User: Which surface does the binder cover on this polyketide cyclase/dehydrase and lipid transport protein?

Target: MSTNNFATQSSPSAIHWPDEFRPGRVPIHIRNELNVRASPDSVWQVLIDAQRWPSFYPQASEVDLGGATTLEQDLNFSWKTMGLRINCNVREFEPESRLAWDAKGVGTWAYHAWLITPTATGCHVLTEETQHGWLCRLGQLMMPGSLHIKWHQVWLEKLELEAQCLDAGKNGH

Starting minibinder: SNREFLSKNTLDVGGYRYTVRRFRNEDGSLAFELEVESAEEDPDKQAAALAFAIFLTLQLYGDQIDPRSTIAVSWKKA

This is the structural model for those sequences.
Amino acid sequence: MSTNNFATQSSPSAIHWPDEFRPGRVPIHIRNELNVRASPDSVWQVLIDAQRWPSFYPQASEVDLGGATTLEQDLNFSWKTMGLRINCNVREFEPESRLAWDAKGVGTWAYHAWLITPTATGCHVLTEETQHGWLCRLGQLMMPGSLHIKWHQVWLEKLELEAQCLDAGKNGH
Amino acid sequence: SNREFLSKNTLDVGGYRYTVRRFRNEDGSLAFELEVESAEEDPDKQAAALAFAIFLTLQLYGDQIDPRSTIAVSWKKA
């Protein structure tokens, strides 16, 4: 029953939302931010290497990039997360800065976006997702948004650890 | 005392915006600031929303909370 009035009246978003996924147009909007102690380049490399996500992010499995090596603009890819297979298309790809994909699974449609911004100690990483569909409405009744927000925080923390490892390897050369 | 901002999580659902901010104090302890923003005026629903903000914080960071941690909760009228 409720609408997400806050998104239509809040500060301008740093994310380039497609209209159908804009906050305020959909029932669920989650946002996770972390000040990451790793270089933007290393965070980016870990993020776009989706075939390796299952090795460090527990909610990722069965990643299929259709023959591509890493994520790239307009790539169609699929993976399983939180019990669902989702089919994605990369809608925005700005190296070391922006990555976004739309996602479609059974009863769910989502837009997931990342923004990496350099800082004095590494980078700030923002990840946001908007969701709609009948399955996300069922999830609101049972566990309204808390599962996704928790796991996306875990994803950010695991990305940081992996990126720190990459940074350490580069310095070791 | 200067503290370091670590992370921020925001959930918009059901006419409520739940925000959790996590900081590290100079002594290494963690501080959490929870905010619920809504136009809701029913005190019972406001209380339930504040309780849900605490639940979200425990889901996110429950394994990091210890006796030195602080949690501050506030309401913001939309």

Reply: It covers an exposed strand and the helical region beside it. The binder's first strand pairs with the target's from H29 to N35, while its first helix rests against target P144, S146, I149 and Q153. All structures and binding effects here are computed, with no experimental measurement behind them. Each mutant is compared with the template, the best design up to that point.

User: What does A39->S do to the binder?

Reply: Computed binding stays about level, so the template is unchanged. Neither alanine nor serine makes a lasting target contact from this loop, which suggests the added hydroxyl has nothing to engage.

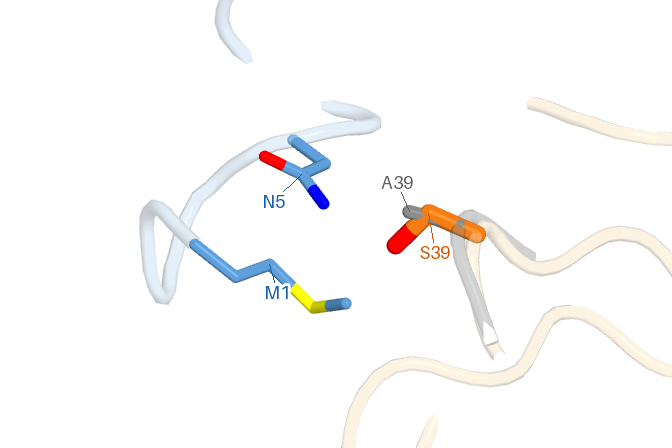
A39->S near target M1 and N5, with the old side chain gray, the new one orange and target residues blue. Dashes in these pictures mark polar contacts in a single prediction; the text goes by what most predictions agree on, which may be fewer bonds.

User: And L6->P, in the first strand?

Reply: Computed binding goes down sharply. Binder L6 forms a backbone hydrogen bond with target N35, whereas proline only grazes that residue. Proline lacks an amide hydrogen and fits strands poorly, so it probably disrupts the pairing.

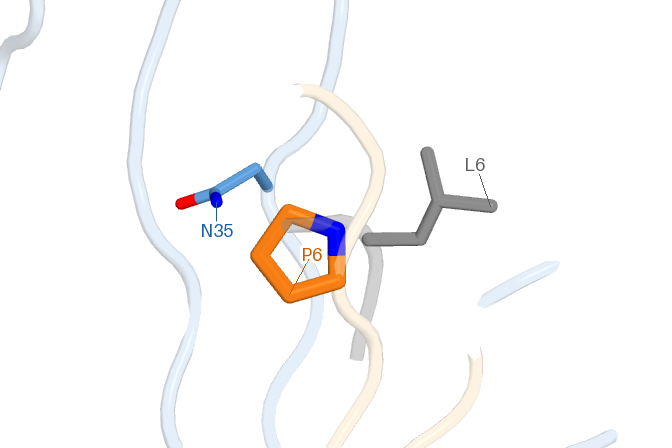
L6->P beside target N35.

User: How does N9->F fare on the same strand?

Reply: This mutant's computed binding goes far down. Binder N9 hydrogen-bonds to target N32 and Q153 and lies against I149, linking the target's strand and helix. Phenylalanine cannot make those side-chain bonds and may be too bulky, though its placement is too uncertain to read contacts from.

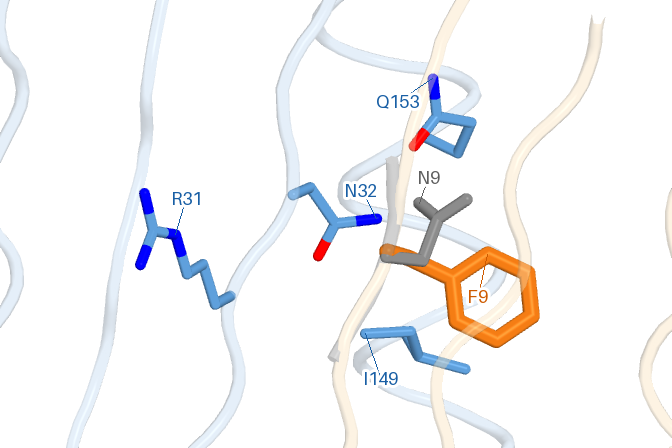
N9->F with target R31, N32, I149 and Q153.

User: What about T10->I?

Reply: Computed binding goes up, and this mutant becomes the template. Both residues form a backbone hydrogen bond with target R31, and isoleucine also leans against it. Both are branched residues suited to strands, but isoleucine's larger nonpolar surface may better match the hydrocarbon stem of arginine.

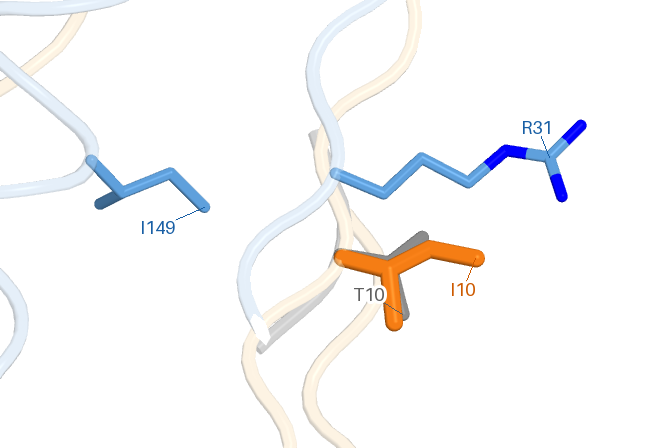
T10->I with target R31 and I149.

User: What happens with F55->Y, in the first helix?

Reply: There is little change in computed binding, and the template stays. Binder F55 only brushes target S146, and tyrosine finds no steady partner. Binder F52 also loses its contact with target P144, apparently at little cost.

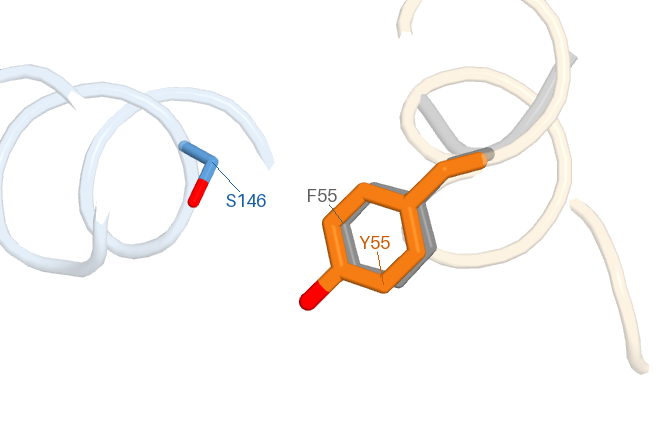
F55->Y near target S146.

User: And Y61->S, further along that helix?

Reply: Computed binding goes down a long way. Binder Y61 both hydrogen-bonds to target Q153 and rests against it, and serine seems too short for either. The strand changes too: binder K8 gains backbone bonds to target R31 and E33, but binder E4 loses its salt bridge to R37, and binder F5 and L6 lose their backbone bonds to N35. The tyrosine may therefore help position the whole binder.

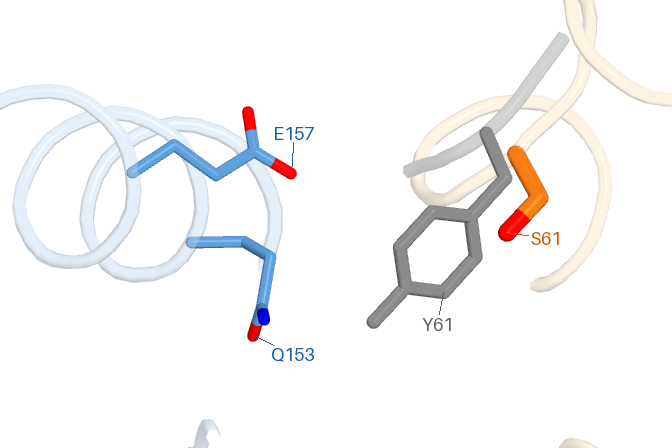
Y61->S with target Q153 and E157.

User: What does L11->R do in the first strand?

Reply: It sends computed binding steeply down. Binder L11 sits against target G145, while arginine just skims H29, I30 and I149. Binder V13 loses target Q140, binder F52 loses P144, and binder Y61 loses its hydrogen bond to Q153. A long, charged side chain seems ill suited to this largely nonpolar spot.

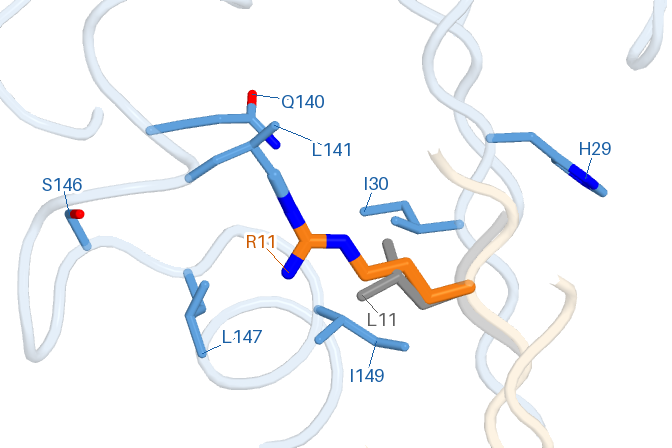
L11->R with nearby target residues, including H29, I30 and I149.

User: And L11->I?

Reply: Computed binding goes down, though less than with arginine. Isoleucine keeps the contact with target G145 and adds I30, so the contacts don't explain the drop. Branching closer to the backbone may fit less comfortably than leucine's shape.

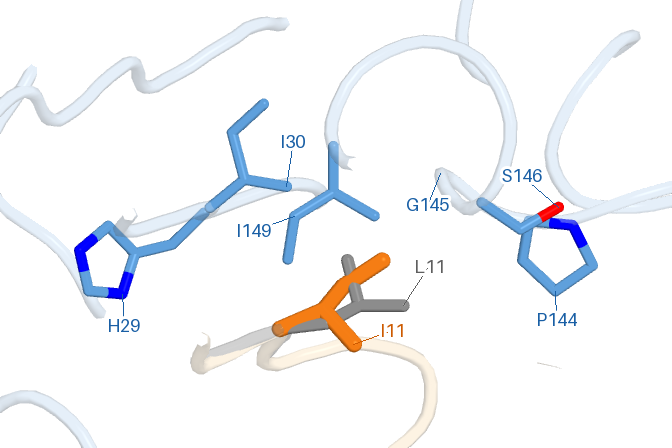
L11->I with surrounding target residues, including I30 and G145.

User: How about L60->E, in the first helix?

Reply: Computed binding goes down heavily. Binder L60 nestles against target I149 and Q153, whereas glutamate has no reliably predicted position. Partly burying a charge where leucine fits is a plausible cost, but remains an inference.

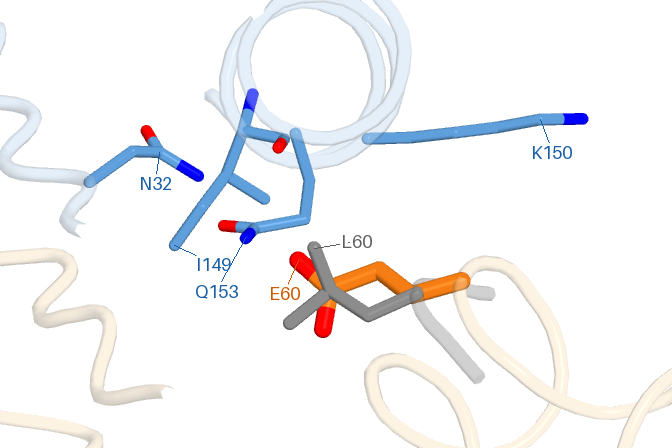
L60->E with target N32, I149, K150 and Q153.

User: What comes of A53->V in that helix?

Reply: Up goes computed binding, and the new template carries V53 along with I10. Neither alanine nor valine steadily touches the target, and binder L60 loses its contact with target I149, so the interface contacts don't account for the gain. Valine might fill space within the binder and adjust how the helix sits.

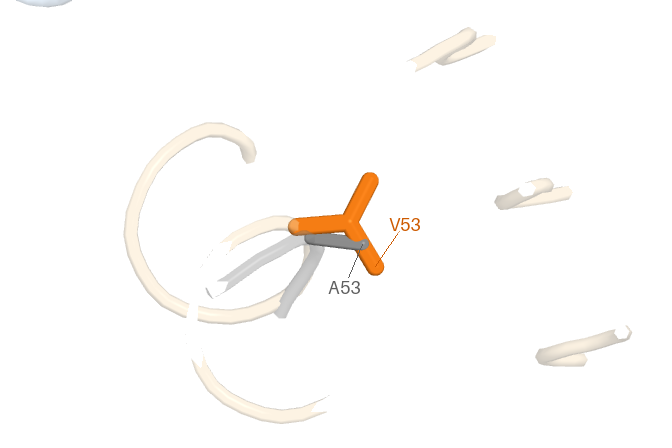
A53->V, with no target residue close enough to be drawn.

User: What about F5->E, in the first strand?

Reply: Computed binding goes down. Glutamate keeps the backbone bond to target N35 but loses the ring's packing against it. Binder S7 also loses target L34, and binder N9 its hydrogen bond to N32, although binder K8 no longer sits near the like-charged target R31. The ring probably helps seat this end of the strand.

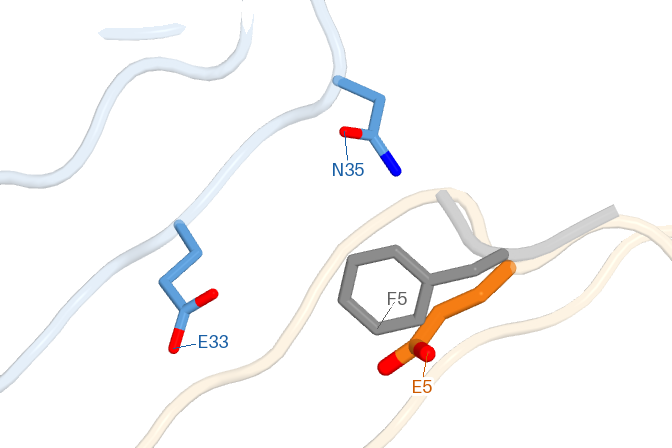
F5->E with target E33 and N35.

User: How does L11->N compare with the template?

Reply: Its computed binding goes down by a wide margin. Leucine's contact with target G145 gives way to glancing touches on H29, I30, G145, S146 and I149. As with arginine, binder V13 and F52 lose target Q140 and P144. A short polar amide seems a poor filler for this space.

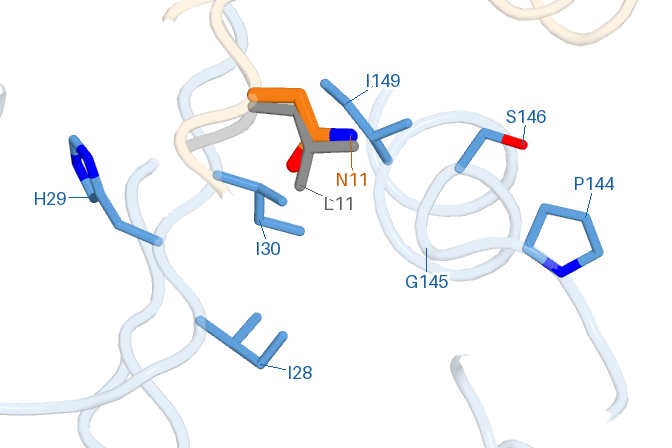
L11->N with surrounding target residues, including I30, G145 and I149.

User: What if I10->T restores the original residue?

Reply: Computed binding goes down, so I10 stays. This time threonine, like isoleucine, both bonds to the backbone of target R31 and lies against it. Merely touching R31 therefore cannot explain the preference, though the amount of nonpolar surface might.

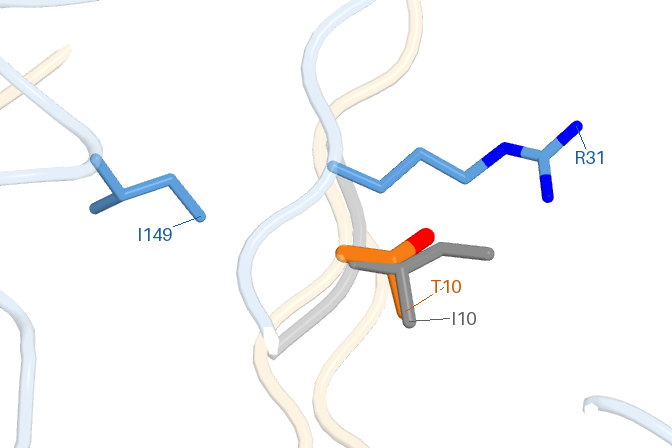
I10->T with target R31 and I149.

User: And R17->V, in the second strand?

Reply: With valine, computed binding goes down. Binder R17 rests against target F6, near the target's N-terminus, while valine makes no lasting contact. Binder D12 also loses a hydrogen bond to target H29, and binder F52 shifts from P144 to S146. Arginine's reach, and its ability to lie along an aromatic ring, probably matter.

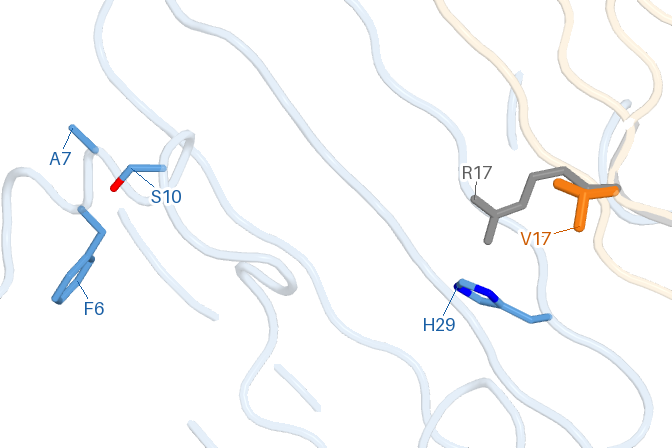
R17->V with target F6, A7, S10 and H29.

User: What does L11->Q give?

Reply: Computed binding goes down, less severely than with asparagine. Glutamine settles against target I30 instead of G145, and binder F52 loses target P144. Its extra carbon may offer more packing than asparagine, but leucine's combination of shape and nonpolar character still seems to fit best.

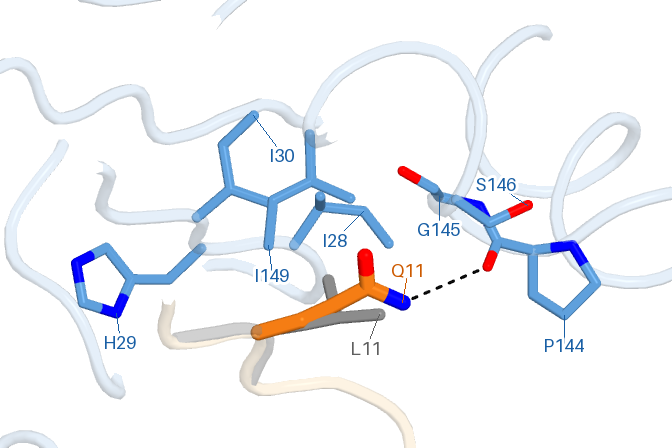
L11->Q with surrounding target residues, including I30, P144 and G145.

User: And L60->Y?

Reply: Computed binding goes down markedly. In this template binder L60 lies against target Q153, while tyrosine's placement is too uncertain to interpret. Taken with the glutamate result, this suggests a site suited to a medium-sized nonpolar side chain.

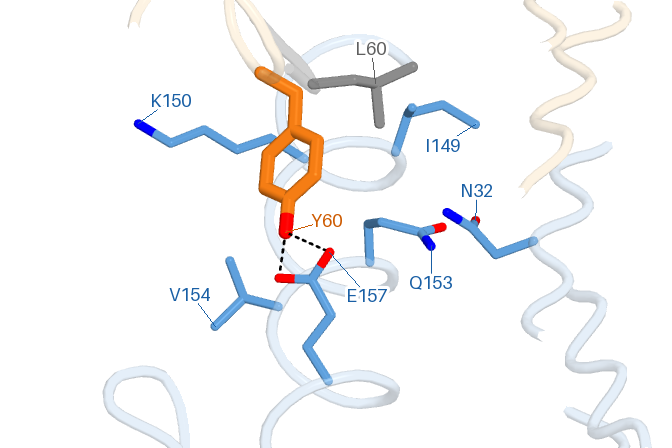
L60->Y with nearby target residues, including I149, K150 and Q153.

User: Which design is best overall?

Reply: The one carrying T10->I and A53->V. Its computed binding is far above that of the start, and its interface is confidently predicted.

Final minibinder: SNREFLSKNILDVGGYRYTVRRFRNEDGSLAFELEVESAEEDPDKQAAALAFVIFLTLQLYGDQIDPRSTIAVSWKKA

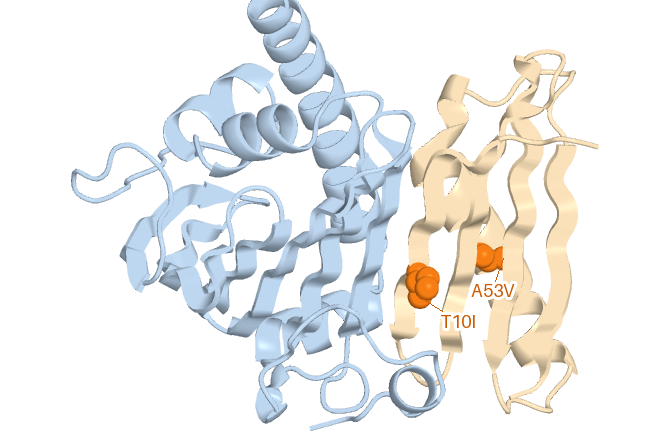
The final complex, with the target pale blue, the binder pale orange and the side chains changed by T10->I and A53->V as orange spheres.

User: What does this target want from a binder?

Reply: The predictions favor a strand that pairs with the backbone of target H29, R31, E33 and N35. Along it, they favor binder F5 for a ring against target N35, N9 for a small amide bridging target N32 and Q153, I10 for nonpolar bulk beside target R31, and L11 for its fit against target G145.

In the binder's helix, they favor a medium-sized nonpolar L60 and an aromatic, hydrogen-bonding Y61, both against target Q153, with V53 probably helping indirectly. The long binder R17 is preferred to valine at target F6. Salt bridges from binder E4 to target R37 and binder R22 to target E157 are also modelled, but no mutation tests them directly.

The predictions argue against proline in the paired strand, a ring at binder position 9, polar or charged residues or even isoleucine at 11, glutamate at 5, glutamate or tyrosine at 60, and shortening 17 or 61. Binder positions 39 and 55 tolerate an added hydroxyl, with no predicted gain.